Student: The target is an SH3 domain-containing protein from Actinomycetes: MKSWIARASVLVAAPALALGASGEAMAYSGNTWVYLNNSSAPNGYSAAMVHVDDGDLFRVYDNYADGYGVRGYLEVNTSGWVQLHSSYNGKGYISYSQFERDVVGNNSYRIKVCTFSGIEDTSPSACSGWKYFQE
The starting nanobody, numbered sequentially, is: QVQLVESGGALVQPGGSLRLSCAASGFTDSLGVYRWYRQAPGKEREWVAGMNPALGVTSYEDSVKGRFTISRDDARNTVYLQMNSLKPEDTAVYYCNVLDGKDYWGQGTQVTVSS

Tutor: Every structure and outcome here is a computed prediction rather than a laboratory measurement.

Student: The first candidate is L31S/R35Y, in CDR1. L31 packs against the target's W33 and V52, its backbone hydrogen-bonding to R59 and Y61; R35 grazes target Y93, I94 and S95. Is it worth synthesizing for tighter binding?

Tutor: No, it is predicted to bind far worse, with no reliable pose. Serine may leave a hydrophobic patch uncovered, but either mutation could be responsible.

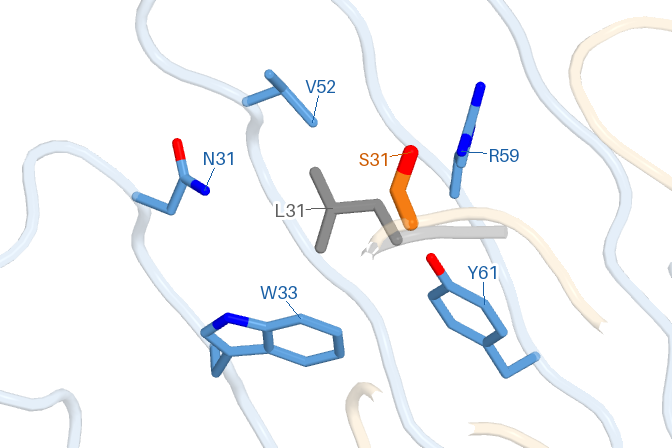
L31S near target W33 and V52, with old side chains gray, new ones orange and target residues blue. These views use one predicted model apiece and draw its polar contacts as dashes; the description keeps to bonds found in a majority of the models.

Student: In CDR3, L99 rests on target S95 and Y96, D100 salt-bridges target R59, and the backbones of L99 and G101 hydrogen-bond to Y96. Would L99Y/D100L/G101H bind less well?

Tutor: Yes, less well in the prediction. Y99 holds onto Y96, but L100 and H101 only brush it. Losing the salt bridge and one backbone bond plausibly outweighs a new bond from binder S59 to target A65's backbone.

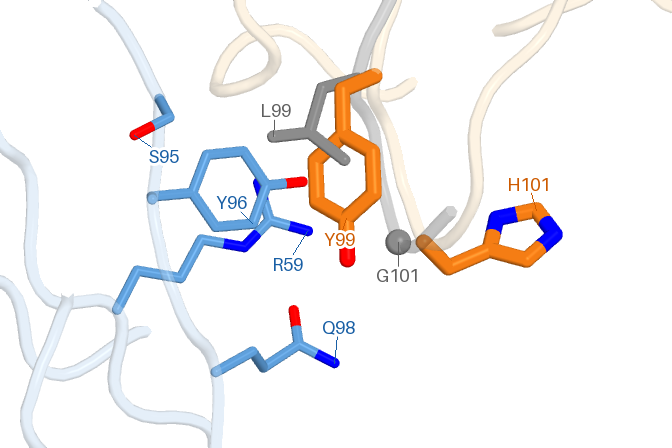
L99Y and G101H beside target R59 and Y96.

Student: G32 only skims target R59 and Y96. Does G32W improve or spoil binding?

Tutor: It is expected to spoil it badly, leaving no credible pose. There is probably no room for tryptophan.

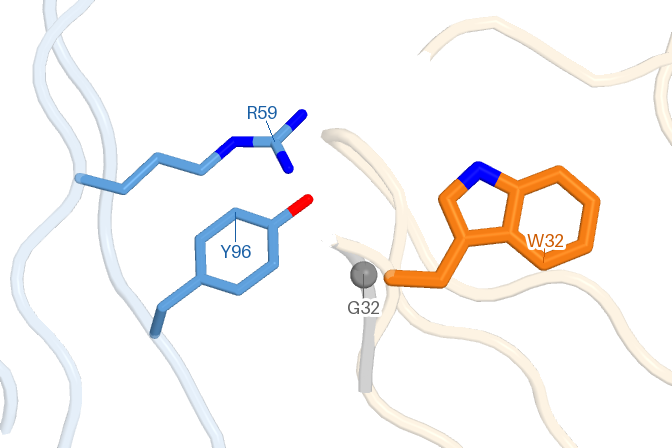
G32W near target R59 and Y96.

Student: Consider N52L in CDR2, where the asparagine packs on target Y61 and hydrogen-bonds to target N63. Does it raise, lower or preserve binding?

Tutor: It raises predicted binding and becomes the reference. The N63 bond goes, but a hydrophobic side chain likely suits Y61's ring better. Binder V33 also gains target S95, while binder R35 packs against target Y93 and binder Y37 hydrogen-bonds to it.

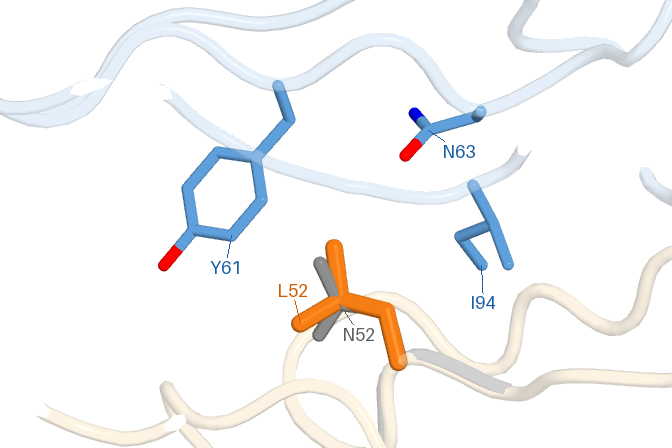
N52L with target Y61, N63 and I94.

Student: S30 has no steady contact, while V33 sits against target Y61, I94, S95 and Y96. Is S30D/V33G worth making?

Tutor: No, modelled binding is far weaker, without a dependable pose. Glycine would empty a well-packed spot, though the aspartate may contribute.

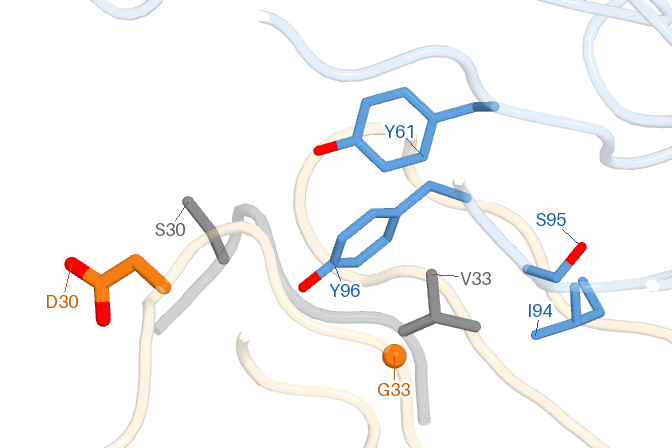
V33G and S30D with target Y61, I94 and Y96.

Student: L31 covers target W33 and V52, and binder V57 leans on target N63. Would L31G/V57I bind less well than the reference?

Tutor: Yes, far less well by prediction, and no convincing pose emerges. Both candidates that shrink L31 fare badly, suggesting its bulk matters, although neither isolates it.

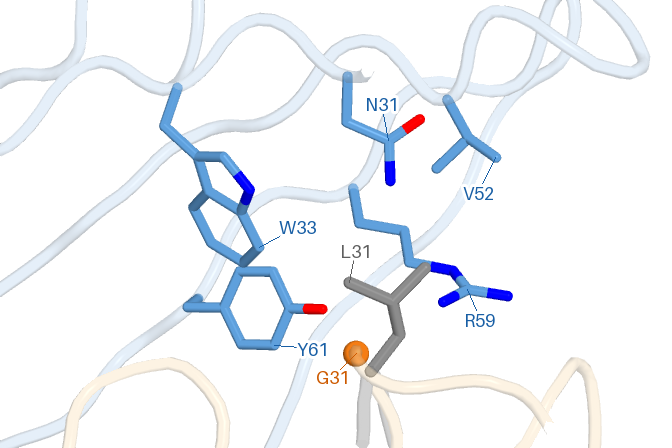
L31G near target W33 and V52.

Student: V33F/L55Y enlarges the valine against target Y61 and I94, and the CDR2 leucine on target W33 and Y35. Does that help or hurt?

Tutor: It hurts computed binding severely, and the pose is uncertain. The rings may crowd closely fitted sites, but their effects aren't separated here.

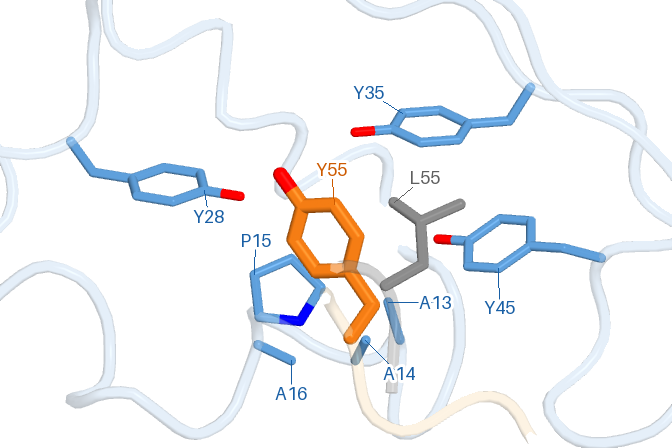
L55Y near target Y35 and Y45.

Student: Consider V33P/L99Q, where both original residues pack on target S95 and Y96. Which way does binding move?

Tutor: Sharply down in the prediction, with no trustworthy pose. Disturbing two neighbors on one patch may be too much, though the contacts offer no explanation.

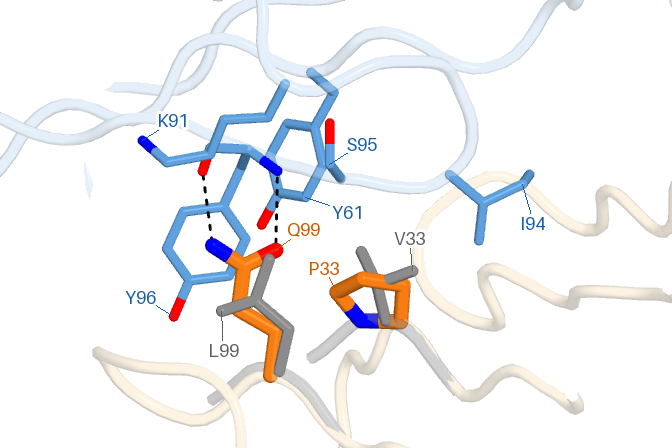
V33P and L99Q around target I94, S95 and Y96.

Student: R35 now lies against target Y93 and I94 and hydrogen-bonds to I94's backbone. Does R35I merit synthesis?

Tutor: No, much weaker binding is expected, and no pose is convincing. Isoleucine lacks arginine's reach and hydrogen-bond donors, which this spot seems to need.

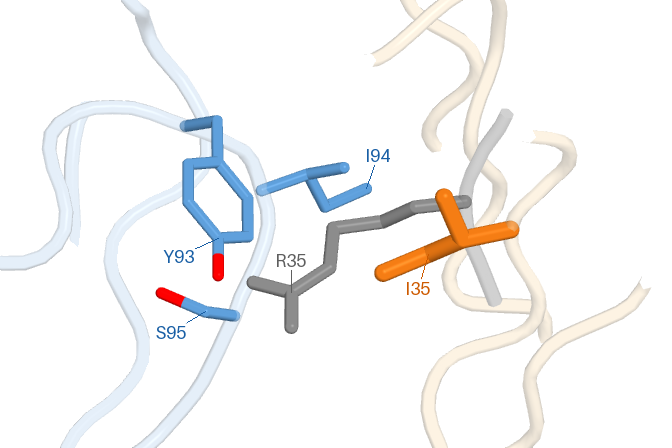
R35I with target Y93, I94 and S95.

Student: G32 grazes target R59, and V33 fills the Y61, I94, S95 and Y96 patch. Would G32S/V33P weaken binding?

Tutor: No, predicted binding is about the same, so the reference stays. S32 still grazes R59, and P33 keeps all but S95, probably because proline is compact and nonpolar like valine. Binder R35 trades its packing for a bond to target Y93's backbone, and binder Y37 loses its bond.

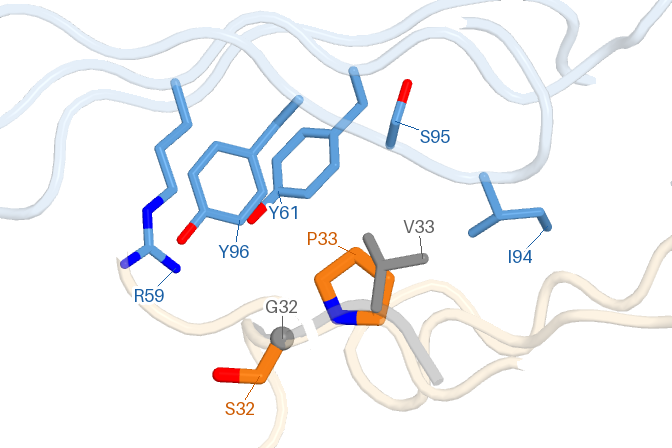
V33P and G32S near target R59, Y61 and Y96.

Student: G50, in CDR2, just brushes target I94. Does G50E improve or spoil things?

Tutor: It spoils modelled binding badly, and no reliable pose remains. Glutamate presumably forces bulk and charge into a tight, hydrophobic space.

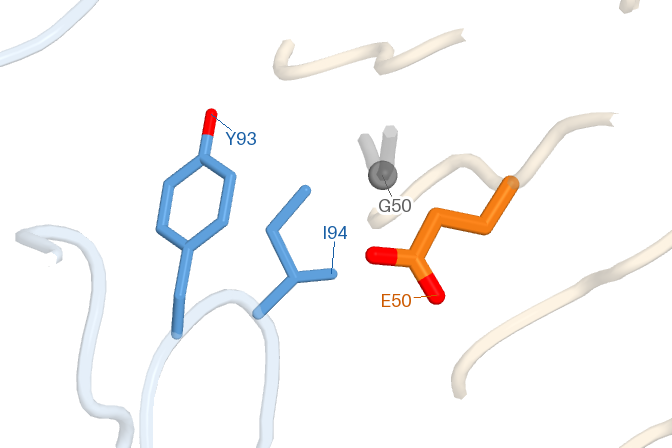
G50E near target Y93 and I94.

Student: Consider L55K, replacing the leucine on target W33 and Y35. Does binding rise, fall or hold?

Tutor: It falls steeply in the prediction. K55 finds no stable contact, and the pose shifts, with gains and losses elsewhere. Those aromatic rings apparently prefer an uncharged, hydrophobic partner.

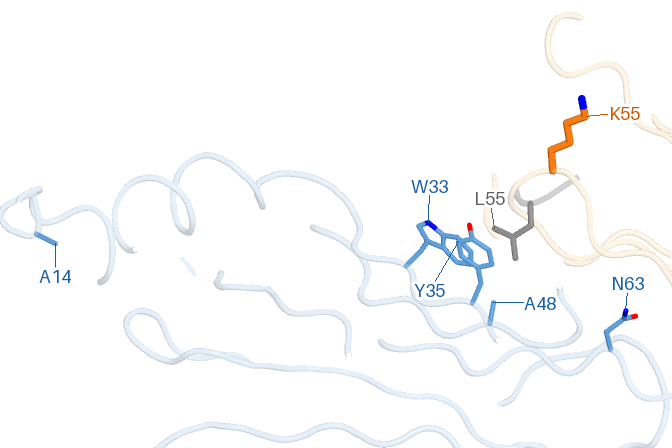
L55K with target W33, Y35 and A48.

Student: G101 hydrogen-bonds to target Y96 through its backbone. Is G101L worth synthesizing?

Tutor: No, it is expected to bind worse. The backbone bond survives, but binder Y37 loses its bond to target Y93. Leucine adds no contact, perhaps because nearby target R59 and Q98 favor polar partners.

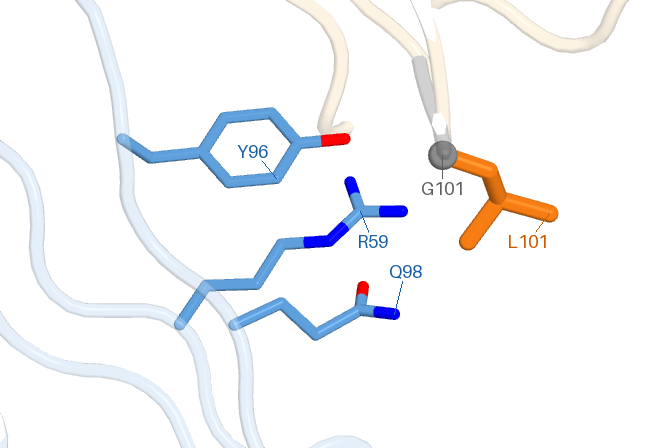
L101 replacing G101 beside target R59, Y96 and Q98.

Student: Would L55Y alone, at the contact with target W33 and Y35, bind less well?

Tutor: Yes, the prediction is weaker. Tyrosine keeps both contacts, but the pose moves: binder A54 leaves target W33, S59 leaves I94, and Y37 loses Y93. The larger ring seems to displace its neighbors. The drop is milder than with V33F/L55Y, suggesting F33 adds harm.

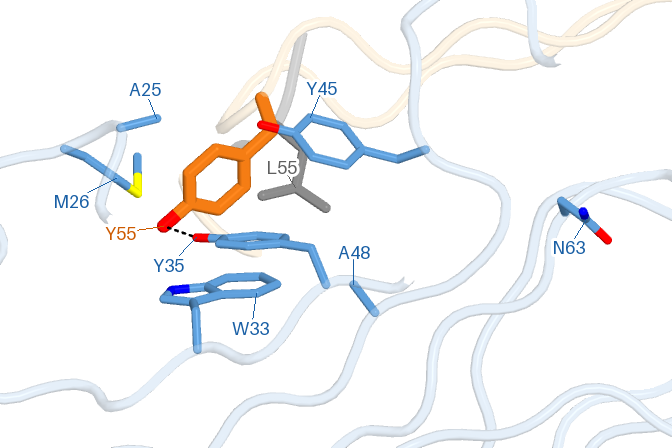
L55Y with target W33 and Y35.

Student: L99 packs on target S95 and Y96, and G101's backbone bonds to Y96. Does L99Q/G101N improve or spoil binding?

Tutor: It improves predicted binding and becomes the reference. In a shifted pose, Q99 packs on Y96 and hydrogen-bonds to its backbone. N101 keeps the backbone bond and adds bonds to target R59 and Q98. Amides appear to suit this polar edge, though neither mutation earns credit alone.

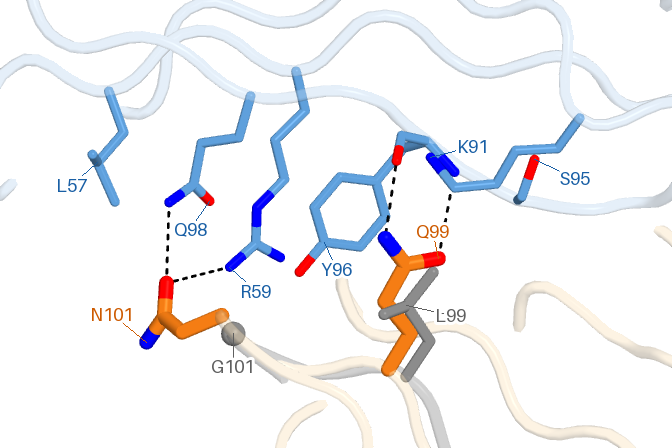
G101N and L99Q with target R59, Y96 and Q98.

Student: Consider L52F/V57L/Q99E. L52 touches target Y61, V57 touches target N63, and Q99 bonds to target Y96's backbone. What happens to binding?

Tutor: Computed binding drops greatly, with no dependable pose. Larger side chains may crowd CDR2, and glutamate lacks glutamine's hydrogen-bond donor; any of the three could be at fault.

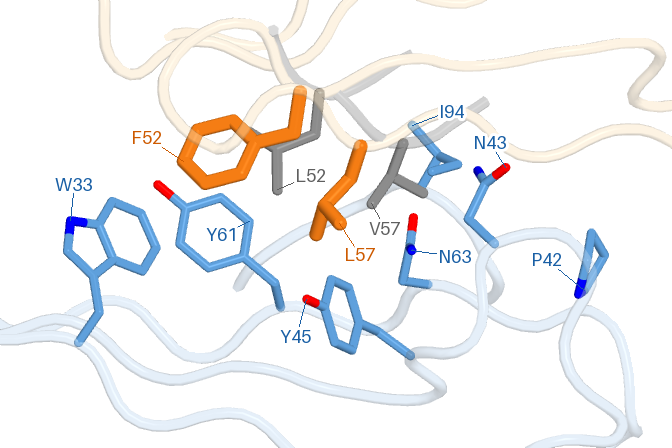
V57L and L52F near target Y61 and N63.

Student: M51 grazes target I94, L52 rests on target Y61, and G56's backbone hydrogen-bonds to target N43. Is M51V/L52V/G56N worth making?

Tutor: Likely yes: it is predicted to bind better and becomes the reference. V51 still grazes I94, and N56 merely brushes N43. Binder V52 now packs on both Y61 and I94, while L55 adds target A48 and Y61. The loop may sit more snugly, though the mutations aren't separated.

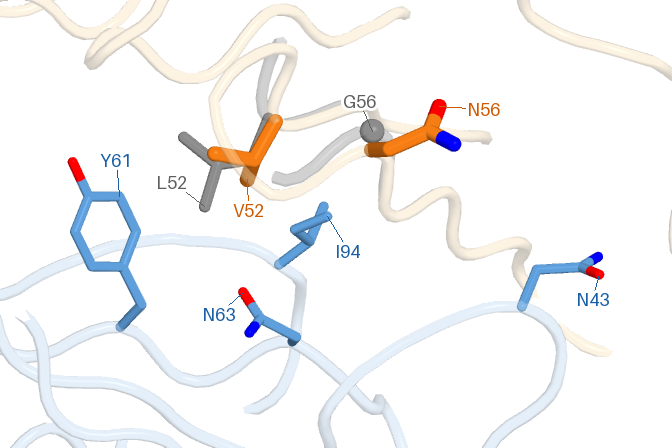
L52V and G56N with target N43, Y61 and I94.

Student: Which design is best overall?

Tutor: That one, with M51V/N52V/G56N/L99Q/G101N relative to the start. It has a confident modelled interface and far better predicted binding: QVQLVESGGALVQPGGSLRLSCAASGFTDSLGVYRWYRQAPGKEREWVAGVVPALNVTSYEDSVKGRFTISRDDARNTVYLQMNSLKPEDTAVYYCNVQDNKDYWGQGTQVTVSS

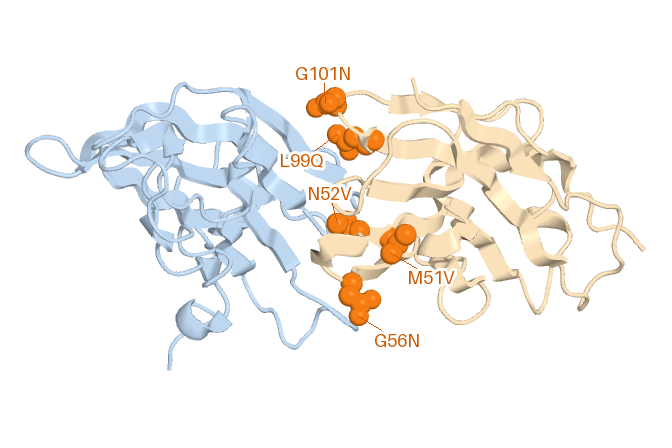
The final complex, target pale blue and binder pale orange, with mutated side chains as orange spheres.

Student: So what does this target want?

Tutor: The predictions favor modestly sized hydrophobic side chains against its aromatic surface: leucine at binder 31 and 55 around target W33, valine or perhaps proline at 33, and valine or leucine at 52 against Y61. Polar partners go at the edges: R35 for target I94's backbone, D100 for target R59, and the Q99/N101 pair for target Y96, R59 and Q98.

They favor keeping binder 32 small and 50 as glycine. They disfavor lysine or tyrosine at 55, isoleucine at 35 and leucine at 101. Shrinking 31, putting glycine at 33, or placing phenylalanine at 33 or 52 also looks risky, though that evidence comes only from combined mutations.